Target: RES domain-containing protein from a Vulcanimicrobiota bacterium.

Target sequence: MIRAWRLTRRTHAVPSSAAFSGRGAELNGGRWNAVGTPAAYGSASAALAALEYLVHVDPEELPADLVFAEVSFDEVDVESCTPPPGWRESGSETAVTFGEAWLHEQRSLVLAVPSAVIAFEMNYVFNPAHDRAGTLTVAENLIDFIFDDRLLPLSGRQEHPRQGP

Starting binder: MRRRLERLSPEYKYEKMLEYLEKKYPGLIKAGVTAEQLAPKVTGPNIEEFYEFLDYQDDPAGF

Computed backbone of the complex, before any changes:
């Protein structure tokens, strides 16, 4: 059994399985899916999930209701990929084309992809339309999370001298 | 503190409507079509999806 994590708003994780519905990426597109195709995304560690969230969010619009959702799945359902050239570029057409083919062909339930943030670490893409999608086990308990202030830019706040604890 | 209500300003909603329409109908904005000319495309089922799109704007999903 493999575990992955997603950091998301609580309102999008009620019930917890909604965190892996793929609706958010269906509406906006993602690195590995086009607008209109549901795809859920998770990371191999909670730390990576938090970093992935942080690099894509506007820090002045950070939600107050962030939670980690945990999903478990069988490693036999995981396909490894050799990512196409140019996959790491923001808005990569080749990454989207690659992911769309995987999603529509329904070759596997889970695709292991490299993280654009830390390329030797893995993210997972989940196909909600796959016949085995019901085998994904999403933990009922969500874990509240607040980013440490030191990870956030000081925009909109008074600057102060750096002092240790 | 969150600035949630600021994201609902008419200006913010207009900017997000253009983003939504460009994603849904690629290339229409490049053809010089105005928001007023595109407004009919957001009525009915699209307006409900547009509000759902807005609800996800502070919750990045597809990495």
């Amino acid at each position: 059994m493999i575990r992955a994590w997603r950091l998301t708003r609580r309102t999008h994780a009620v019930p917890s399985s909604a965190a892996f519905s793929g609706r958010g990426a269906e509406l906006n597109g993602g690195r590995w899916n086009a607008v209109g195709t549901p795809a859920a995304y998770g990371s191999a560690s909670a730390a990576l999930a938090a970093l992935e969230y942080l690099v894509h969010v506007d820090p002045e619009e950070l939600p107050a209701d962030l939670v980690f959702a945990e999903v478990s799945f069988d490693e036999v359902d995981v396909e490894s990929c050799t990512p196409p050239p140019g996959w790491r570029e923001s808005g990569s057409e080749t990454a989207v084309t690659f992911g769309e083919a995987w999603l529509h062909e329904q070759r596997s339930l889970v695709l292991a992809v490299p993280s654009a943030v830390i390329a030797f670490e893995m993210n997972y893409v989940f196909n909600p339309a796959h016949d085995r999608a019901g085998t994904l086990t999403v933990a009922e308990n969500l874990i509240d999370f607040i980013f440490d202030d030191r990870l956030l830019p000081l925009s909109g706040r008074q600057e102060h001298p750096r002092q240790g604890p | 503190m969150r600035r949630r209500l600021e994201r609902l300003s008419p200006e913010y909603k207009y900017e997000k409507m253009l983003e939504y329409l460009e994603k849904k109908y690629p290339g229409l904005i490049k053809a010089g079509v105005t928001a007023e000319q595109l407004a009919p495309k957001v009525t009915g089922p699209n307006i409900e999806e547009f509000y759902e799109f807005l609800d996800y704007q502070d919750d990045p999903a597809g990495f």

All structures and binding changes here are computed predictions, and none has been checked by measurement.

Round 1: What does R7N+D58I+P60Y do to the starting binder? Its R7 has no steady target contact. In its tail, D58 forms a salt bridge with target R9, hydrogen-bonds through its backbone to Y53 and rests on P63, while P60 lies against target Y53, H56 and V57.

Result: The variant comes out behind in the prediction, so the start remains the incumbent, the best design so far. I58 keeps only the P63 contact. Y60 adds hydrogen bonds to target R6 and H56 but leaves V57. The lost charge pair may outweigh these additions.

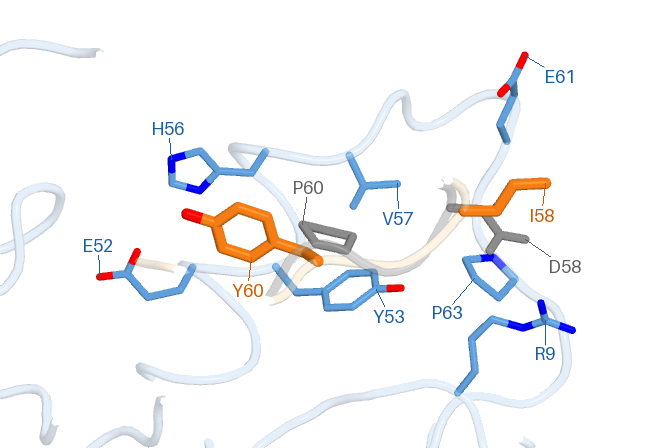
P60Y and D58I near target R9, Y53, H56 and P63, with old side chains gray, new ones orange and target residues blue. The close-ups each come from a single predicted structure, whose polar contacts are dashed; the text goes by what most predictions agree on, which may be fewer bonds.

Round 2: How does K23Y+E52R+D55E fare? Binder K23 hydrogen-bonds to the backbone of target N28 and touches V35. On helix 4, binder E52 pairs with target R23 and leans on L27, while D55 pairs with target R9 and hydrogen-bonds to H12.

Result: Predicted affinity is far lower, and the incumbent stays. The variant cannot be placed reliably on the target. Putting an arginine opposite target R23 plausibly turns attraction into repulsion, though the other swaps may contribute.

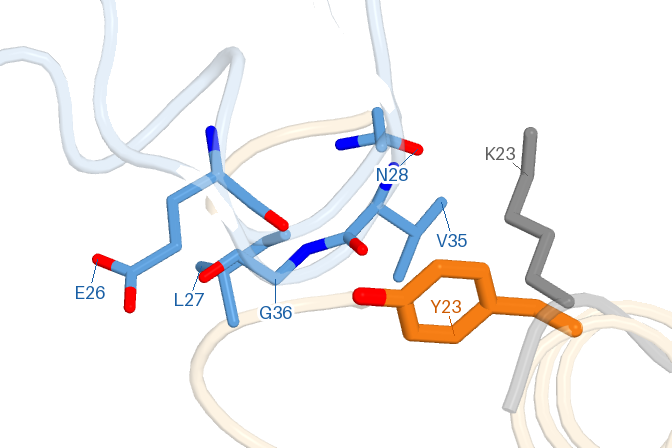
K23Y, overlaid on the incumbent's pose, near target L27, N28 and V35.

Round 3: What about R7N+P26A+Y56W? Binder R7 and P26, the latter in helix 2, make no lasting contact with the target. Y56, in helix 4, sits against target H12, G24 and L27.

Result: This is expected to be a stronger binder, and it becomes the incumbent with all three swaps. W56 covers the same residues, N7 and A26 stay off the interface, and binder K23 gains a hydrogen bond to target N28. The contacts do not reveal which swap matters.

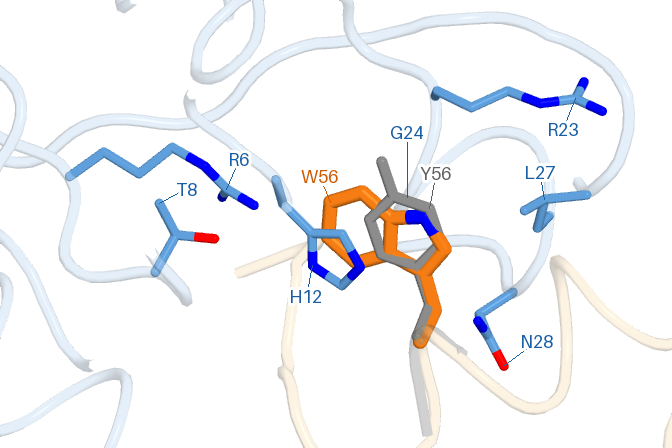
Y56W beside target H12, G24 and L27.

Round 4: What happens with F53W? In the incumbent, this helix 4 phenylalanine rests against target N28.

Result: The prediction is about level, and F53 stays. W53 reaches target L27 and hydrogen-bonds to N28, as its ring NH allows, while binder K23 loses touch with target V35. The site seems to accept either aromatic ring.

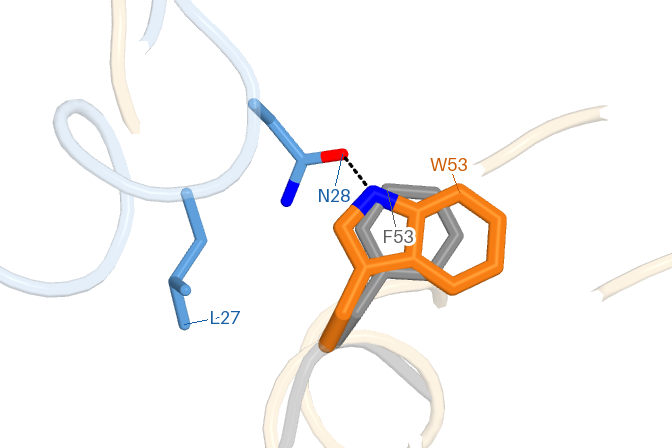
F53W next to target L27 and N28.

Round 5: Where does R4D+E52M+F63L land? Binder R4 lies near the like charge of target R9. Binder E52 pairs with target R23 and touches L27, and the terminal F63 contacts target Y41 and E52.

Result: It lands behind the incumbent in the prediction and is dropped. D4 finds no partner, and M52 keeps only L27. L63 retains the old contacts and adds target N123 and a backbone hydrogen bond to H56. The salt bridge to R23 disappears, as does binder D55's to target R9, and these losses are the likeliest cost.

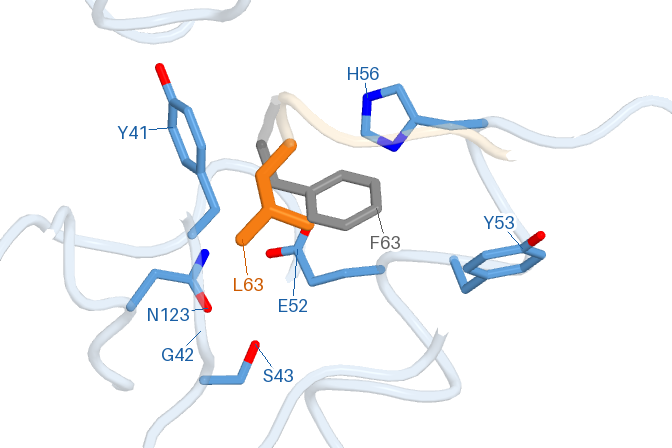
F63L among target Y41, E52, H56 and N123.

Round 6: What does W56Y do on its own? Binder W56 covers target H12, G24 and L27.

Result: Predicted binding is essentially unchanged, and W56 is retained. Tyrosine covers the same patch and also touches target R23. Either large ring appears to serve, so the tryptophan alone is unlikely to explain round 3.

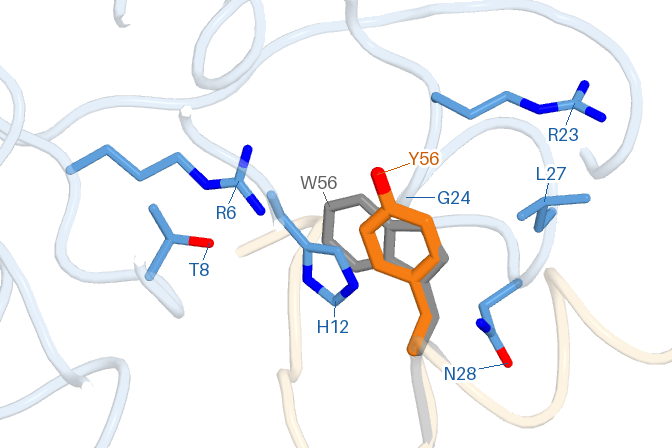
W56Y beside target H12, R23, G24 and L27.

Round 7: What is the effect of N46E? Binder N46, in helix 4, has no stable contact with the target.

Result: The swap is predicted to boost binding and joins the incumbent. E46 makes no steady contact either, and binder F63 loses target Y41, so contacts do not explain the gain. Extra negative charge might suit this arginine-rich target surface, or glutamate might steady the helix.

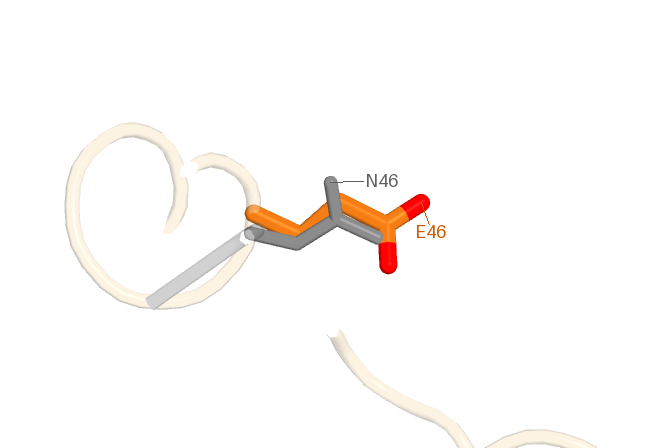
N46E, with no target residue close enough to draw.

Round 8: How does W56S+D58Y+G62I compare? Binder W56 covers target H12, G24 and L27, and D58 engages target R9, Y53 and P63. Binder G62 forms a backbone-to-backbone hydrogen bond with target R31.

Result: A much weaker binder is expected, and the swaps are discarded. S56 trades the ring's packing for a hydrogen bond to target N28. Y58 gains target E61 but loses the R9 salt bridge, and I62 meets target G30 and H56 instead of R31. Binder D59 also loses hydrogen bonds to target R9 and Y53. Several anchors go at once, and the new contacts apparently cannot replace them.

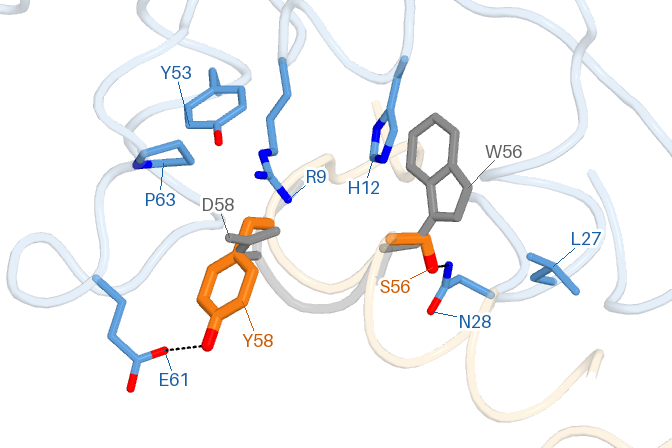
D58Y and W56S near target R9, H12, L27, N28, E61 and P63.

Round 9: What does F53W do now that the binder carries E46? F53 still rests on target N28.

Result: The two designs come out about even in the prediction, so the incumbent holds. W53 again touches target L27 and hydrogen-bonds to N28, and binder F63 picks up target Y41 and G42. Extra contacts need not mean higher predicted affinity.

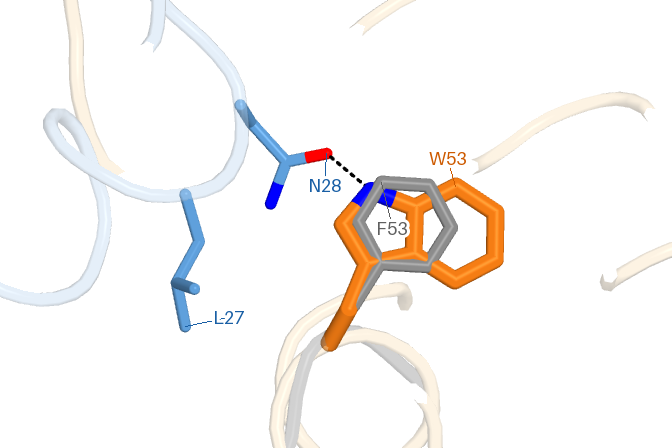
F53W alongside target L27 and N28.

Round 10: What follows from F53M+A61V+G62D? Binder F53 touches target N28. In the tail, A61 sits on target G24 and hydrogen-bonds through its backbone to R6, while G62 bonds to the backbone of target R31.

Result: The combination is predicted to diminish binding sharply and is set aside. M53 touches target L27 and bonds to N28 through its backbone. V61 contacts target G24 and A25 but loses R6, and D62 gains a salt bridge with target R31 and contact with H56. The new contacts look favorable, so perhaps the cost lies in larger side chains straining a tail that needs small ones.

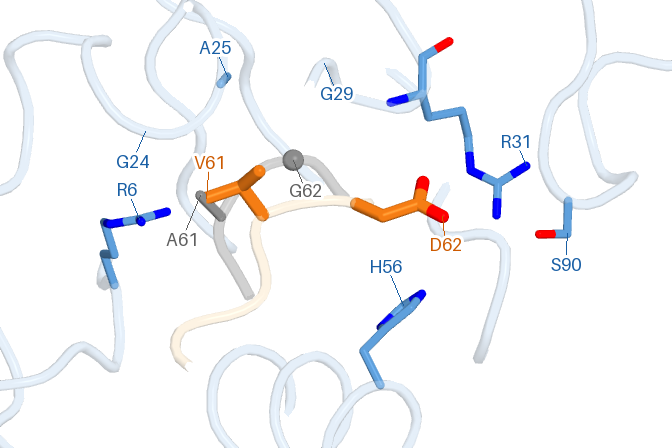
G62D and A61V near target R6, G24, A25, R31 and H56.

Round 11: How does the binder respond to D55Q+A61Y+F63H? Its D55 engages target R9 and H12, A61 meets target R6 and G24, and F63 lies against target E52 and H56.

Result: Predicted affinity is much lower, leaving the incumbent in place. Neutral Q55 only grazes R9 and H12. Y61 spreads over target G24, A25 and N28 but gives up R6. H63 hydrogen-bonds to target E52 and R31 and touches Y41 and N123. The missing salt bridge and the bulk at 61 are both plausible causes.

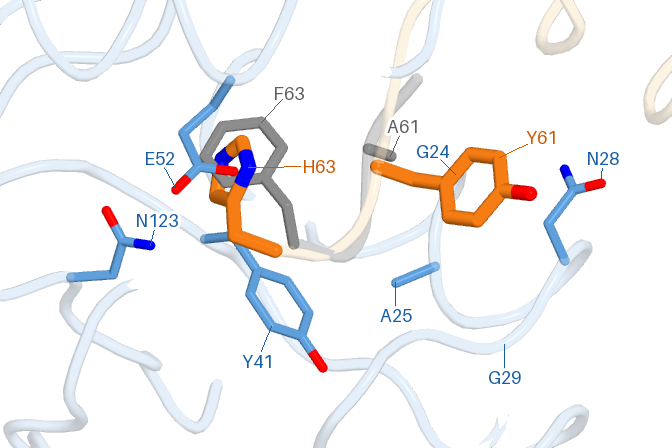
F63H and A61Y near target G24, A25, N28, Y41, E52 and N123.

Round 12: What comes of E49A+Q57H+F63A? On helix 4, binder E49 pairs with target R23 and touches L27, and Q57 hydrogen-bonds to target N28. Binder F63 contacts target E52 and H56.

Result: The variant falls far behind in the prediction and is not kept. A49 loses its contacts, H57 merely brushes target N28 and E61, and A63 has only a backbone hydrogen bond to target R31. Losing a charge pair, a hydrogen bond and terminal packing together probably accounts for the size of the drop.

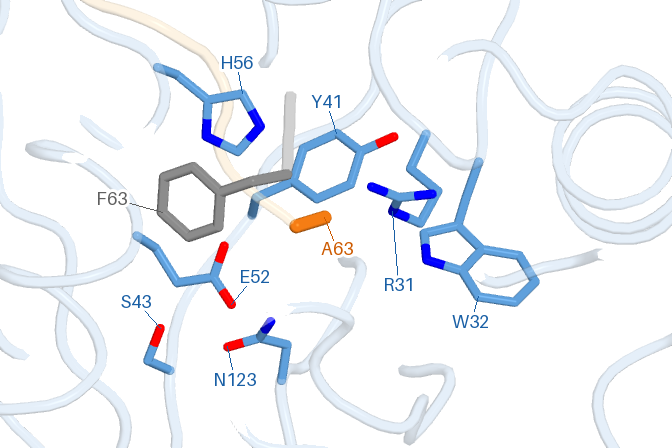
F63A near target R31, Y41, E52 and H56.

Round 13: What does E52A do by itself? Binder E52 lies against target R23 and L27, forming a salt bridge with the arginine.

Result: This is expected to be a weaker binder, so E52 stays. Alanine keeps only L27, and binder E49 loses its own salt bridge to target R23. The two glutamates seem to hold that arginine together, which also fits rounds 2 and 5.

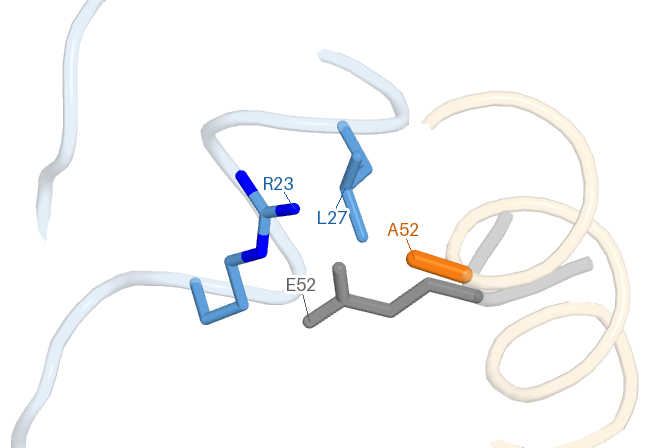
E52A opposite target R23 and L27.

Round 14: How does M1R+D58L+A61L turn out? Binder M1 has no regular target contact. D58 pairs with target R9 and meets Y53 and P63, while A61 meets target R6 and G24.

Result: The swaps are predicted to diminish binding, and the incumbent stands. R1 finds no partner, L58 keeps Y53 and P63 without the salt bridge, and L61 shifts to target N28. Binder D59 also loses contacts with target R9, H12 and Y53, suggesting that the larger hydrophobic residues unsettle the tail.

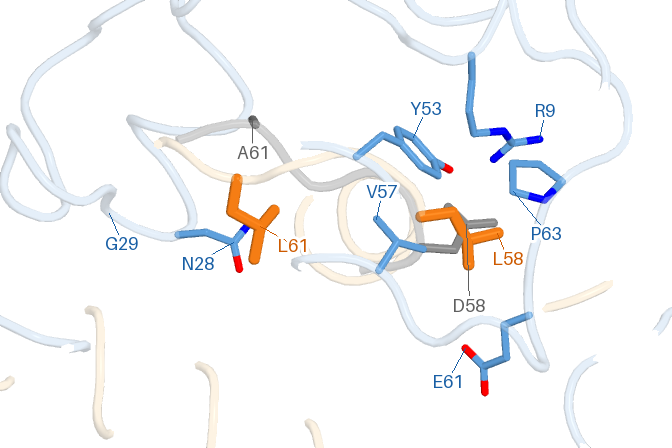
D58L and A61L near target R9, N28, Y53 and P63.

Round 15: And K23R+E52S+G62D? Binder K23 hydrogen-bonds to target N28 and touches V35, binder E52 engages target R23 and L27, and G62 bonds to the backbone of target R31.

Result: Predicted affinity is far lower, with no dependable bound arrangement, and nothing is carried forward. Serine cannot supply the charge that round 13 suggests matters at 52. The other swaps may deepen the loss.

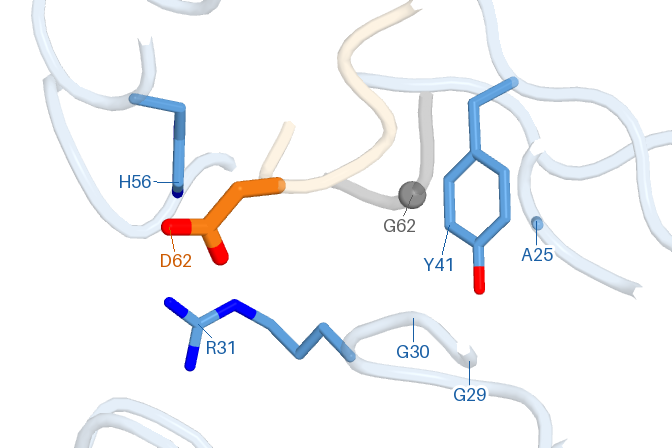
G62D, overlaid on the incumbent's pose, near target G30, R31 and H56.

Round 16: What does V42A do? Binder V42 lies in a loop and has no steady target contact.

Result: The prediction shows no real difference, and V42 stays. A42 is also off the interface, and although binder F53 gains target L27 and F63 gains target Y41, the smaller side chain seems to matter little.

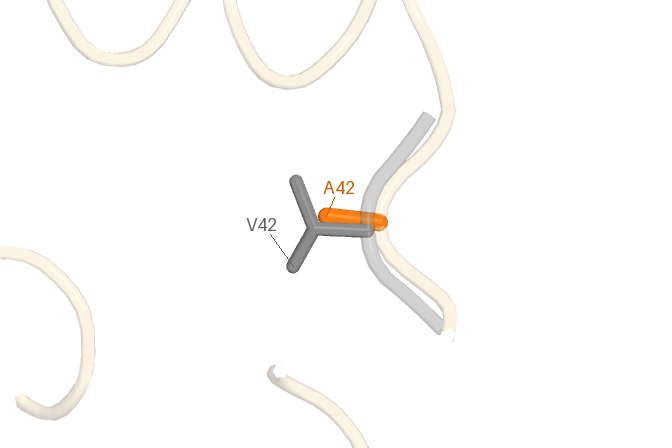
V42A, with no target residue near enough to show.

Round 17: What is the outcome of K23N+W56V+D59H? Binder K23 meets target N28 and V35, and W56 covers target H12, G24 and L27. Binder D59 nestles against target T8, R9 and H12, hydrogen-bonding to T8, H12, Y53 and the R9 backbone.

Result: A far weaker binder is expected, so the incumbent remains. The modelled position on the target is too uncertain to read contacts from. Removing the ring at 56 while disturbing D59's network could explain this, but no single swap can be blamed.

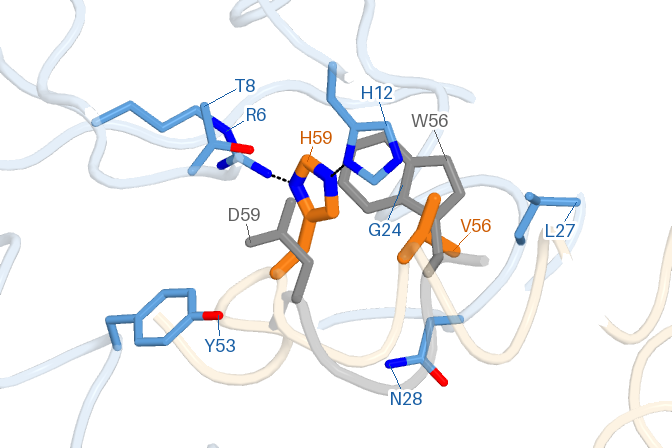
D59H and W56V near target T8, H12, G24, L27 and Y53.

Round 18: What about D59N alone? The binder's aspartate hydrogen-bonds to target T8, H12, Y53 and the R9 backbone.

Result: The variant comes out behind in the prediction, and D59 is kept. Asparagine preserves the other contacts but loses the bond to Y53. Since the side chains are similar in shape, the site likely prefers a charged carboxylate, with both oxygens able to accept hydrogen bonds.

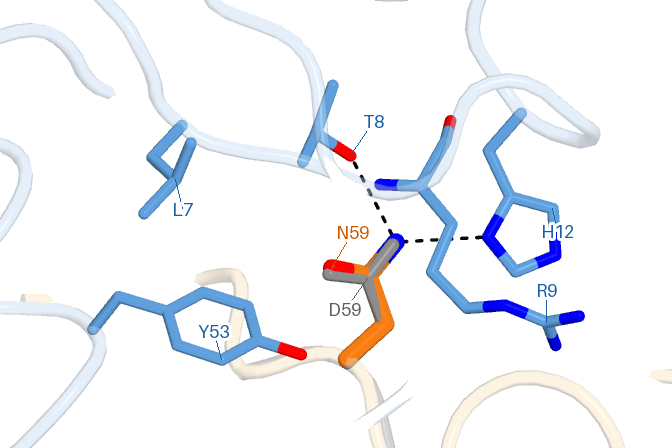
D59N among target T8, R9, H12 and Y53.

Round 19: How does L5F+F53W+F63M do? Binder L5 has no steady target contact, F53 rests on target N28, and F63 lies against target E52 and H56.

Result: Predicted affinity is higher, and all three swaps enter the incumbent. F5 stays off the interface, and W53 touches target L27 and hydrogen-bonds to N28. M63 settles against target Y41, G42, E52 and N123, with a backbone hydrogen bond to R31. Flexible methionine may fit this site well, but F53W alone was neutral and neither other swap was isolated, so the credit is uncertain.

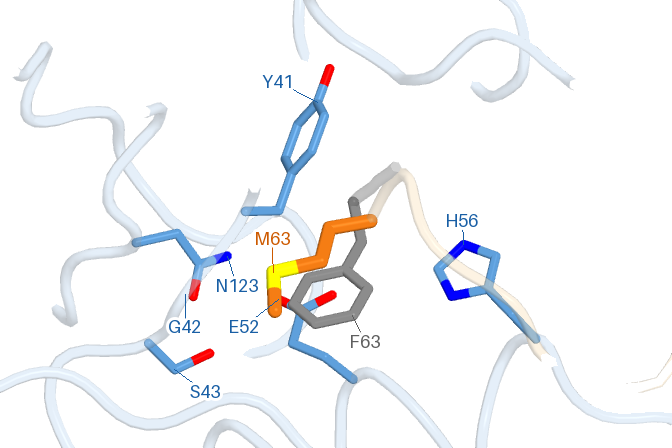
F63M among target Y41, G42, E52 and N123.

The round 19 design is the best overall. It carries L5F+R7N+P26A+N46E+F53W+Y56W+F63M and comes out far ahead of the start in the prediction, with a confidently modelled interface.

Final binder: MRRRFENLSPEYKYEKMLEYLEKKYAGLIKAGVTAEQLAPKVTGPEIEEFYEWLDWQDDPAGM

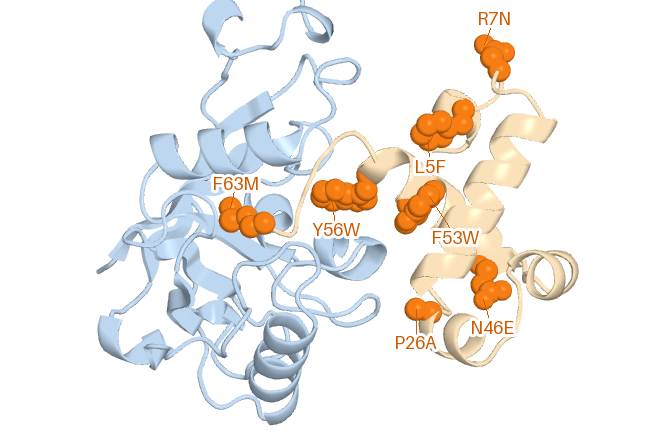
The whole final complex, with the target pale blue, the binder pale orange and side chains that differ from the start as orange spheres.

What does this target want from a binder? The predictions favor an interface carried by helix 4 and the tail after it, with acidic side chains facing target arginines: binder E49 and E52 at R23, and binder D55 and D58 at R9. They also favor binder D59 in the hydrogen-bond network of target T8, H12 and Y53. Single swaps support E52 and D59, while the evidence for the others comes from combinations.

On the binder, aromatic rings suit position 53, beside target L27 and N28, and position 56, over target H12, G24 and L27. K23 and Q57 supply hydrogen bonds to target N28. The best design keeps P60, a small A61 and G62, then ends in a hydrophobic methionine near target Y41 and N123. Glutamate at binder 46 is favored without any direct contact.

The predictions argue against neutralizing or reversing the interface acids, shrinking the side chain at 56, or enlarging those at 61 and 62, even when the replacement makes new contacts.